Mutating a minibinder against pyridoxamine 5'-phosphate oxidase

Our target was pyridoxamine 5'-phosphate oxidase from Alcaligenaceae.

Target sequence: MSEQSELLKHLQQLLRSKRSASFATLTNQGEPFVSMVPFAIDTQHAHFVIHISEFAAHTRYLLQRPTASLMLCTSEEEDKPVHDLSRVTFQVNAIAQERGTTSWAYYRDVYLNRFPDVEFMTHFKDFNFFALEITRIRQVAGFGAAKTLDVSEVQSLIKTL

Starting minibinder: MSEAKRRALAVLERILEFFEIEPEVAERILREFARSGPSSDPLEEFIRIFDRVAEEFKRAGRS

Backbone model:
């Protein structure tokens, strides 16, 4: 198995096991702002999907500057060095979904497939679905140097999830 | 206030906090919900209050 195949295998495991990410947006002044968001995976288009309120700061930042990042990391364990933690950062562009469209209904279904217990949250008019289109991937898998992964190969992987 | 209403408020407060709703908006929503009378559908009442408060803040031009 090639080094690339091992990296993709580790990425697949991380995407299957993690349901939330550190989420970085840019303030109106261009400064970094970090928060946390749950996410679902659109396996048809290889997008991430988030559901966030317009009364949260990260949503207002995202609407003004649709450039963001998601970082997934394995959990810290008492006996494991922090420098060995497996993690990946996705650079993304956000695409807001307009309520009442077919696209909105599609992303609602994608999100609820992963989070079925939060259906009631989709009834808040001020919550928005965003599709997050991947533009760059940086992975640290804990068995090699950090790598920038090929976007098309990662997209192909996500479509098999 | 009833025990059921108190429990609903605690759940709603955690939801608003989780989604990082700005404190002045969240406080207003929780206050409006606490003042509402008994409801046969507390979740629908909460959604209605949330939507109303959200519209008021949008009209006031808050940022």
């Amino acid at each position: 198995m090639s080094e690339q195949s091992e990296l993709l295998k580790h990425l697949q495991q991380l995407l299957r096991s993690k349901r939330s990410a550190s989420f970085a947006t840019l303030t109106n002044q261009g400064e970094p702002f970090v928060s946390m968001v749950p996410f679902a995976i659109d396996t048809q288009h290889a997008h991430f999907v988030i559901h966030i309120s317009e009364f949260a700061a990260h949503t207002r930042y995202l609407l003004q500057r649709p450039t963001a990042s998601l970082m997934l990391c394995t959990s810290e364990e008492e006996d494991k060095p922090v420098h060995d933690l497996s993690r990946v950062t996705f650079q993304v562009n956000a695409i807001a979904q307009e309520r009442g469209t077919t696209s909105w209904a599609y992303y609602r279904d994608v999100y609820l497939n992963r989070f079925p217990d939060v259906e009631f949250m989709t009834h808040f008019k001020d919550f928005n679905f965003f599709a997050l289109e991947i533009t760059r991937i940086r992975q640290v898998a804990g068995f090699g140097a950090a790598k920038t992964l090929d976007v098309s190969e990662v997209q192909s992987l996500i479509k098999t999830l | 206030m009833s025990e059921a209403k108190r429990r609903a408020l605690a759940v709603l407060e955690r939801i608003l906090e989780f989604f990082e709703i700005e404190p002045e908006v969240a406080e207003r929503i929780l206050r409006e919900f606490a003042r509402s009378g008994p409801s046969s559908d507390p979740l629908e009442e909460f959604i209605r209050i949330f939507d109303r408060v959200a519209e008021e803040f949008k009209r006031a031009g808050r940022s």

Every structure and binding effect described here was predicted by computation, and none was measured.

1. We began with p.Asp51Glu. In the binder's third helix, Asp51 lay against target Lys125 and hydrogen-bonded to its backbone, close to the like-charged target Asp126. The mutant was predicted to bind about as well as the template, meaning the best design so far, here the starting sequence. Glutamate kept the charge, lost the hydrogen bond and only grazed target His123 and Phe124. The template stayed.

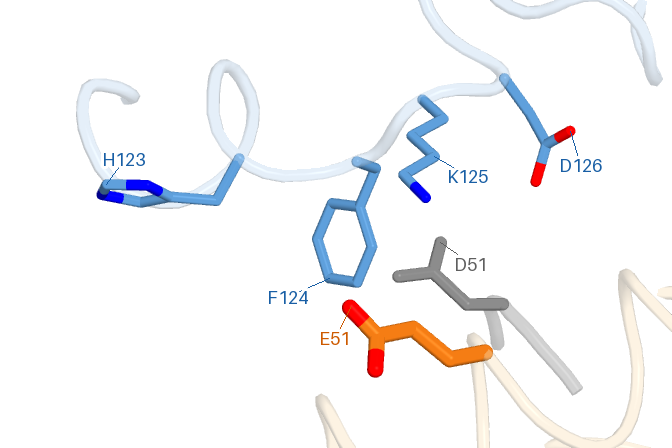
The p.Asp51Glu site with target His123, Phe124, Lys125 and Asp126; in all close-ups the old side chain is gray, the new one orange and the target's residues blue. Only one of the repeated predictions is pictured each time, with dashes for its possible hydrogen bonds; the text goes by what most predictions agree on, which may be fewer bonds.

2. A helical turn away, p.Ile47Thr replaced a residue that rested on target Phe124. This made no real difference to predicted binding, so it was not kept. Threonine still reached Phe124, suggesting that a shorter branched side chain sufficed for that contact.

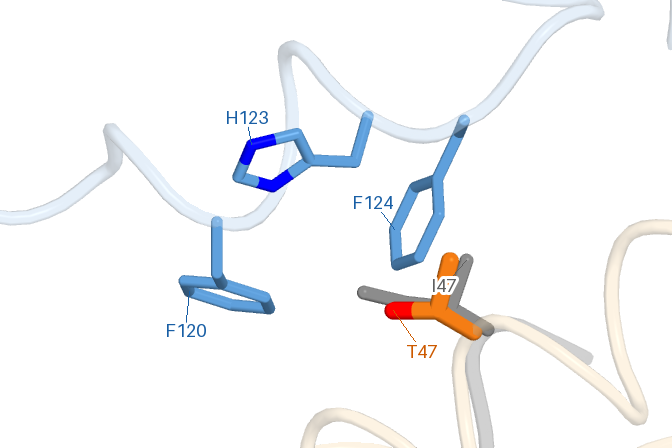
The p.Ile47Thr site with target Phe120, His123 and Phe124.

3. With p.Asp51Asn we returned to the aspartate bonded to the backbone of target Lys125. The mutation left the minibinder a far stronger predicted binder, and this design became the template. Asparagine held on to Lys125 and also hydrogen-bonded to the backbone of target His123. Unlike aspartate or glutamate, its neutral amide can donate hydrogen bonds, and it probably also relieved repulsion from target Asp126.

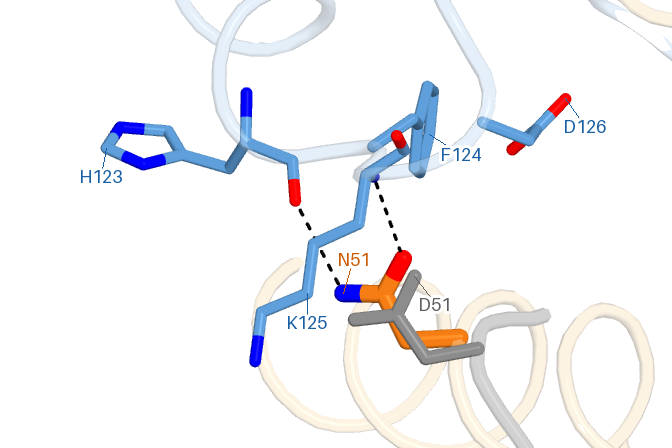
The p.Asp51Asn site with target His123, Phe124, Lys125 and Asp126.

4. The next design combined p.Ile15Tyr, p.Glu20Gln, p.Leu43Met and p.Ala54His. Ile15, in the first helix, touched target Phe120 and Met121, while the loop residue Glu20 skimmed target Ser35, Met36, Phe55 and Ala56. In the third helix, Leu43 met target Phe120, and Ala54 met target Phe55 and Asp126. Carrying these mutations, the binder was expected to be weaker than the template, and we dropped them. Tyr15 traded target Met121 for Val118, Gln20 hydrogen-bonded to the target's Met36 backbone, and Met43 stayed on Phe120. His54 hydrogen-bonded to target Glu54, which lost its salt bridge to binder Lys58. No single mutation could be blamed.

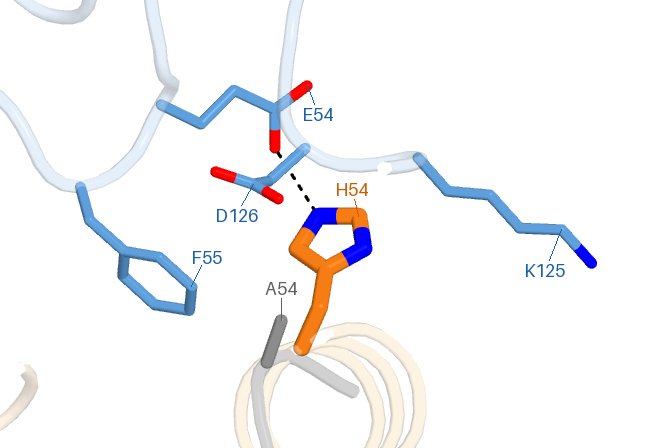
The p.Ala54His site with target Glu54, Phe55, Lys125 and Asp126.

5. On its own, p.Ala54Tyr enlarged the small residue beside target Phe55 and Asp126. Against the target, this variant was predicted to perform on par with the template, which we retained. Tyrosine added contact with target Lys125 and a hydrogen bond to target Glu54, and binder Glu55 paired with Lys125. Again binder Lys58 lost its salt bridge, so gains and losses may have cancelled.

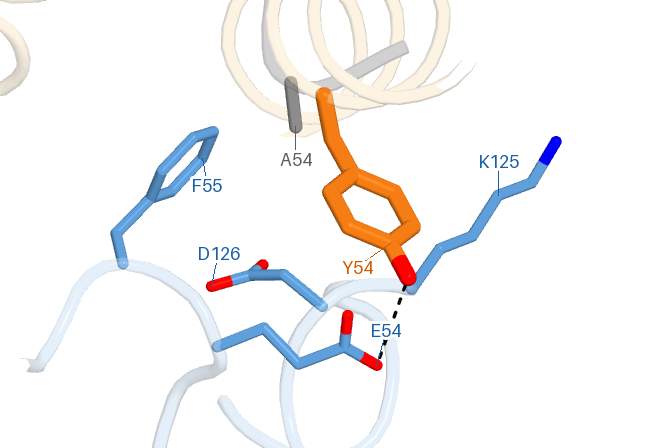
The p.Ala54Tyr site with target Glu54, Phe55, Lys125 and Asp126.

6. Further along that helix, p.Phe57Val removed a ring that leaned on target Phe55. The binder bearing it was predicted to stick as well as the template, and nothing was carried forward. Valine still touched Phe55, so a small hydrophobic group appeared to be enough.

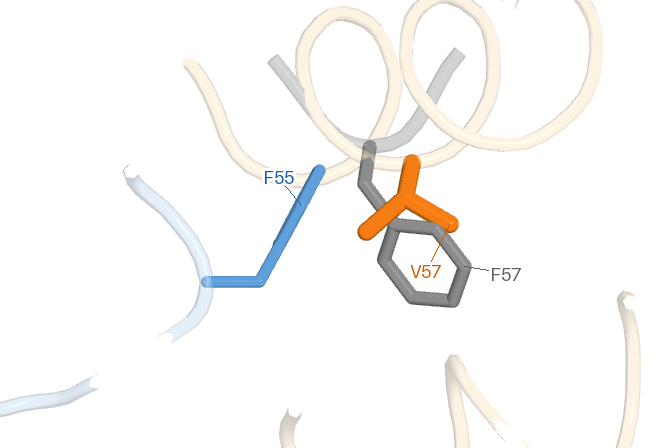
The p.Phe57Val site with target Phe55.

7. Next door, p.Lys58Arg changed the lysine that formed a salt bridge with target Glu54 and lay against target Phe55 and Asp126. It left computed binding about the same, and lysine stayed. Arginine preserved the salt bridge but not the other contacts, hinting that the positive charge was the useful feature.

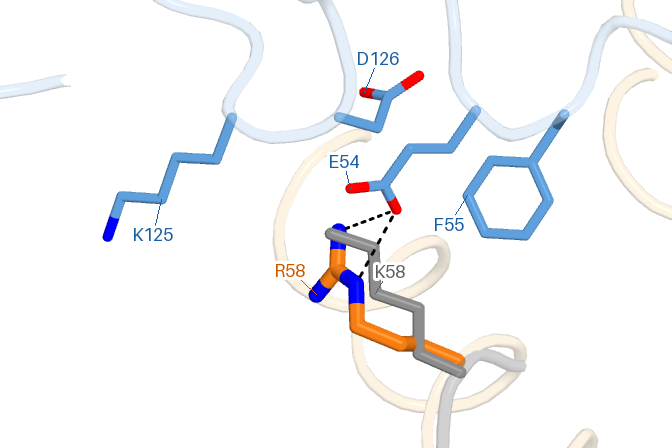
The p.Lys58Arg site with target Glu54, Phe55, Lys125 and Asp126.

8. In the first helix, p.Phe18Val shortened a residue that covered target Met36 and Pro38. The result was a weaker predicted binder, which we set aside. Valine made no lasting contact with the target, presumably being too short to reach this nonpolar patch on its strand.

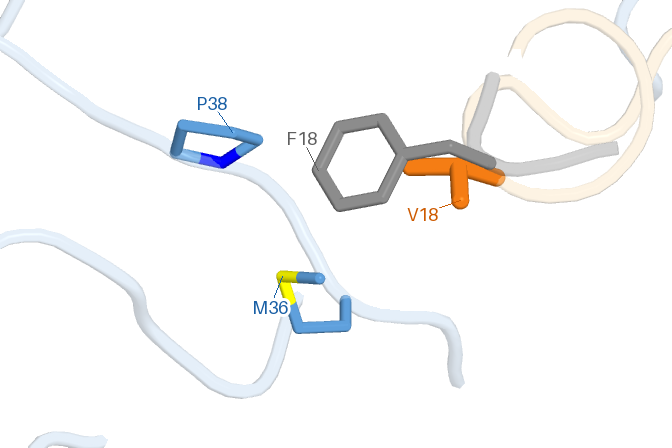
The p.Phe18Val site with target Met36 and Pro38.

9. Then p.Leu43Asn put a polar residue in place of a leucine resting on target Phe120. With it, the binder was expected to be no different in strength, and the template stood. Asparagine had no steady hold on the target, so the leucine's contact was probably dispensable.

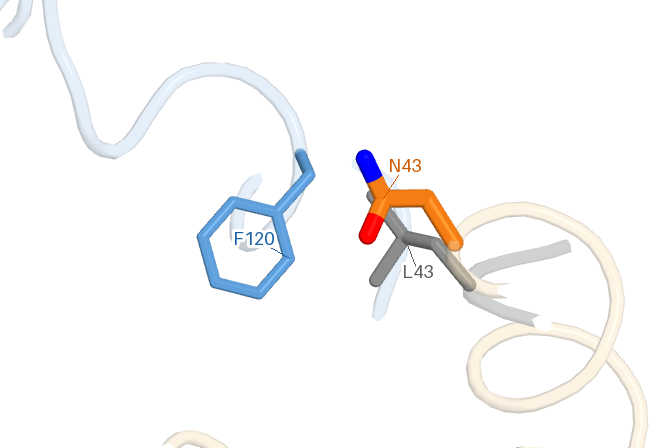
The p.Leu43Asn site with target Phe120.

10. In the loop, p.Glu20Thr replaced the glutamate that skimmed target Ser35, Met36, Phe55 and Ala56. This variant was predicted to perform worse than the template and was discarded. Threonine only brushed target Phe55, Ala56 and His58, while binder Phe19 gained contact with target Pro38. These contacts did not explain the loss.

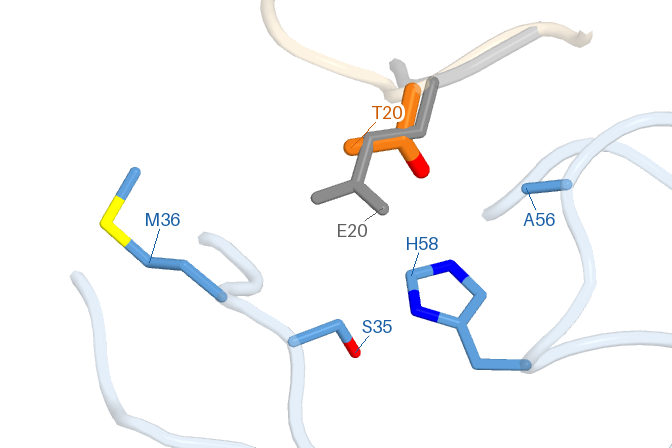
The p.Glu20Thr site with target Ser35, Met36, Ala56 and His58.

11. At the same lightly engaged glutamate, p.Glu20Phe introduced a large ring. In the prediction, this binder stuck less well than the template, so glutamate remained. Phenylalanine settled against target Ser35, but to no benefit. Perhaps the glutamate's charge or its influence on the loop mattered more than direct contact.

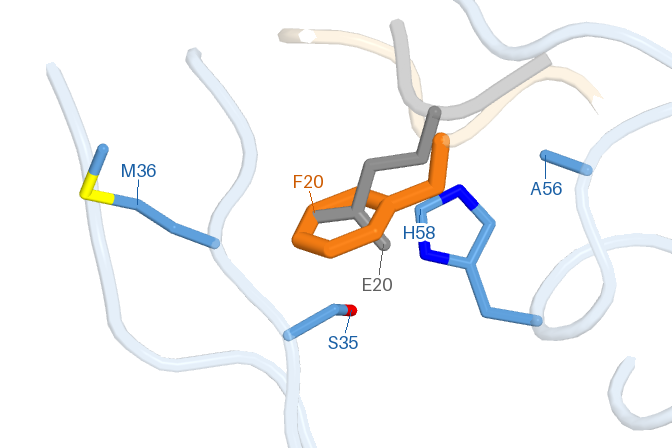
The p.Glu20Phe site with target Ser35, Met36, Ala56 and His58.

12. Back in the third helix, p.Phe50Thr removed a ring lying against target Phe124 and Asp126. Predicted binding was essentially unchanged, and so was the template. Threonine touched only Phe124, and binder Ile21 came away from target Phe55. The ring was apparently not essential.

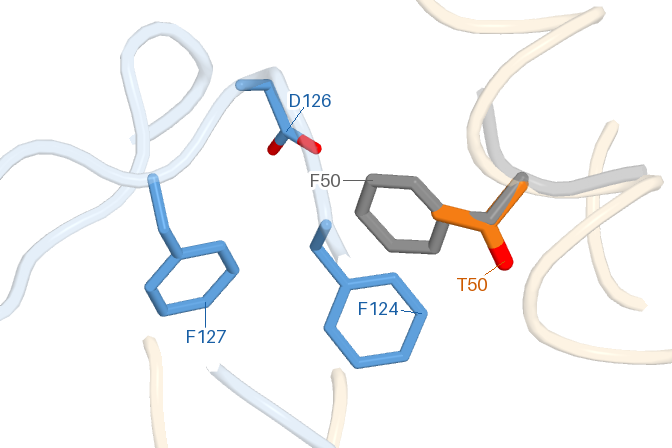
The p.Phe50Thr site with target Phe124, Asp126 and Phe127.

13. With p.Ile47Val we trimmed the isoleucine, which in this template met target His123 and Phe124. That left the minibinder a stronger predicted binder, and the design became the template. Valine kept both partners and added target Phe120, while binder Phe19 reached target Pro38. A smaller nonpolar group may have let the surfaces fit more closely. Threonine, similar in size, had brought no gain, though it was polar and was tried before Asn51 was present.

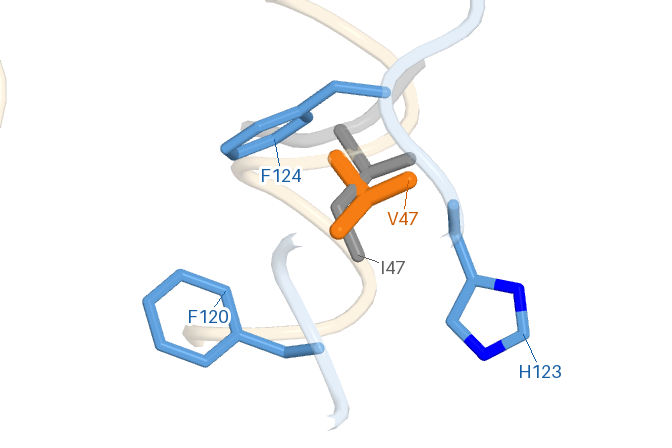
The p.Ile47Val site with target Phe120, His123 and Phe124.

14. Another design joined p.Phe19Asn, p.Glu20Ala, p.Glu22Lys and p.Leu43Met. Phe19, ending the first helix, contacted target Pro38, Met121 and Phe127; Glu20 grazed the surface around target Ser35 and Ala56; and Leu43 touched target Phe120. Glu22, in the loop, lay against target Phe55, shared a backbone hydrogen bond with it and formed a salt bridge with target Arg60. So mutated, the binder was expected to be weaker than the template, and it was dropped. Asn19 retained only Phe127, Ala20 made glancing contacts, and Met43 stayed on Phe120. Lys22 kept the backbone bond but lost the salt bridge. Both lost nonpolar contact and charge reversal were plausible causes, but neither was isolated.

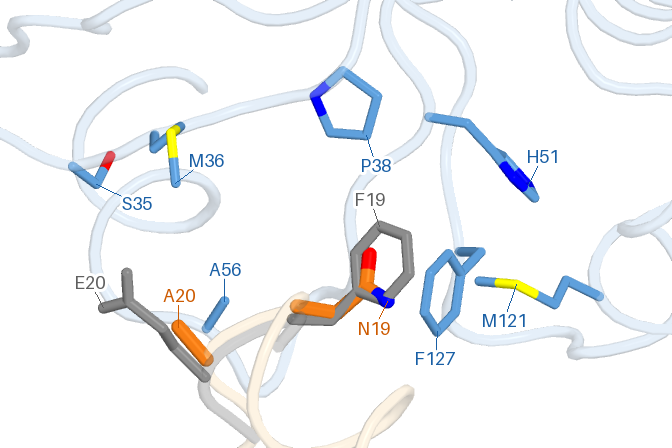
The p.Phe19Asn and p.Glu20Ala sites with target Ser35, Met36, Pro38, His51, Ala56, Met121 and Phe127.

15. In the first helix, p.Leu12Ile swapped a leucine resting on target Phe120 for its isomer. The variant performed worse than the template in the prediction and was not kept. Isoleucine lost Phe120, and although binder Phe46 and Phe50 gained contacts, binder Phe19 left target Pro38 and binder Ile21 left target Phe127. Branching nearer the backbone may have disturbed how the helix sat.

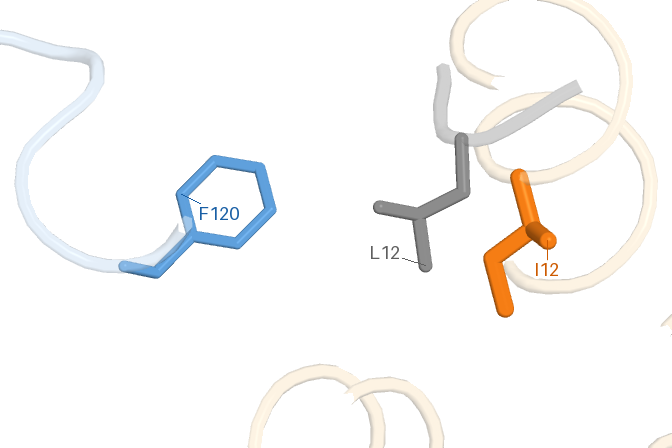
The p.Leu12Ile site with target Phe120.

16. Then p.Leu12Arg placed a charge where that leucine met target Phe120. The binder bearing it was predicted to stick far worse, so leucine stayed. Arginine made no stable target contact, and the same contacts of binder Phe19 and Ile21 disappeared. The site seemed to need both leucine's shape and its hydrophobicity.

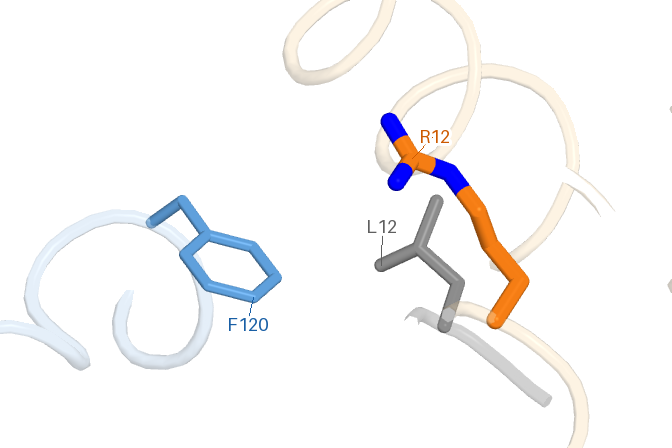
The p.Leu12Arg site with target Phe120.

17. With p.Phe50Leu we revisited the ring beside target Phe124 and Asp126. This made predicted binding stronger, and the design became the template. Leucine touched only Phe124, and binder Ile21 left target Phe55, but binder Phe19 gained target Ile52 and binder Ala54 gained Asp126. Leucine may have eased crowding while offering more nonpolar surface than threonine had, although the two were tried on different templates.

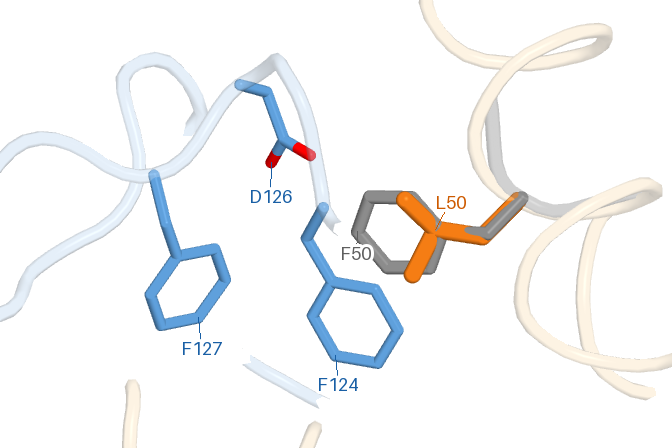
The p.Phe50Leu site with target Phe124, Asp126 and Phe127.

18. We then combined p.Phe19His, p.Pro23Ala, p.Gly61Arg and p.Arg62Ala. Phe19 lay against target Pro38, Ile52, Met121 and Phe127, whereas Pro23 in the second helix and Gly61 and Arg62 in the third had no steady target contact. Together these left the minibinder a stronger predicted binder, and all were kept. His19 retained those partners except Ile52, Arg61 grazed target Phe55, and neither alanine engaged the target. Replacing proline and glycine might have steadied the helices, but the contacts did not explain the gain, and no single mutation could be credited.

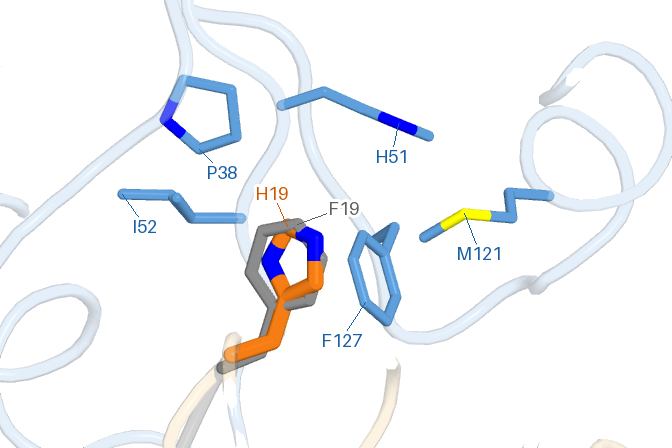
The p.Phe19His site with target Pro38, His51, Ile52, Met121 and Phe127.

That design was the best overall, with a confidently modelled interface and far stronger predicted binding than the start. It carried p.Phe19His, p.Pro23Ala, p.Ile47Val, p.Phe50Leu, p.Asp51Asn, p.Gly61Arg and p.Arg62Ala.

Final minibinder: MSEAKRRALAVLERILEFHEIEAEVAERILREFARSGPSSDPLEEFVRILNRVAEEFKRARAS

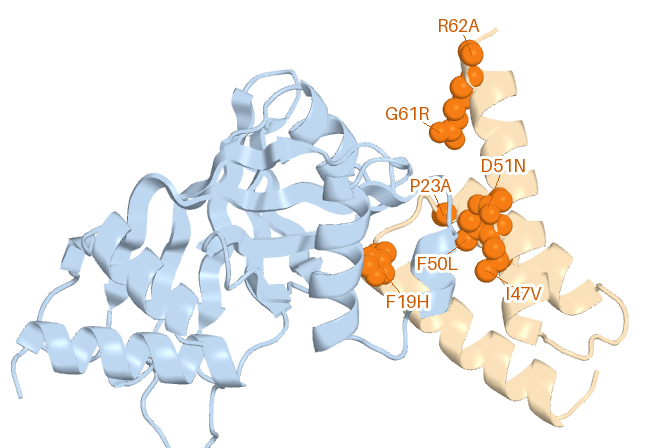
The whole final complex, with the target pale blue, the binder pale orange and side chains that differ from the start as orange spheres.

So what did this target want? The predictions favored nonpolar side chains of the right size over the target's Phe120, Met121, Phe124 and Phe127, with leucine at binder positions 12 and 50 and valine at 47. They favored a large residue at binder 18 to reach target Met36 and Pro38, and a ring at binder 19 preserved contact with target Pro38 and Met121. The largest predicted gain came from a neutral amide at binder 51, bonding to the target backbone beside Asp126.

Around target Phe55, the best design kept binder Glu22 paired with target Arg60 and a positive charge at binder 58 paired with target Glu54. Binder positions 43, 54 and 57 tolerated the single mutations tried. What the predictions argued against was an acid at binder 51, isoleucine or especially arginine at 12, shrinking Phe18, and replacing Glu20, however lightly it touched the target.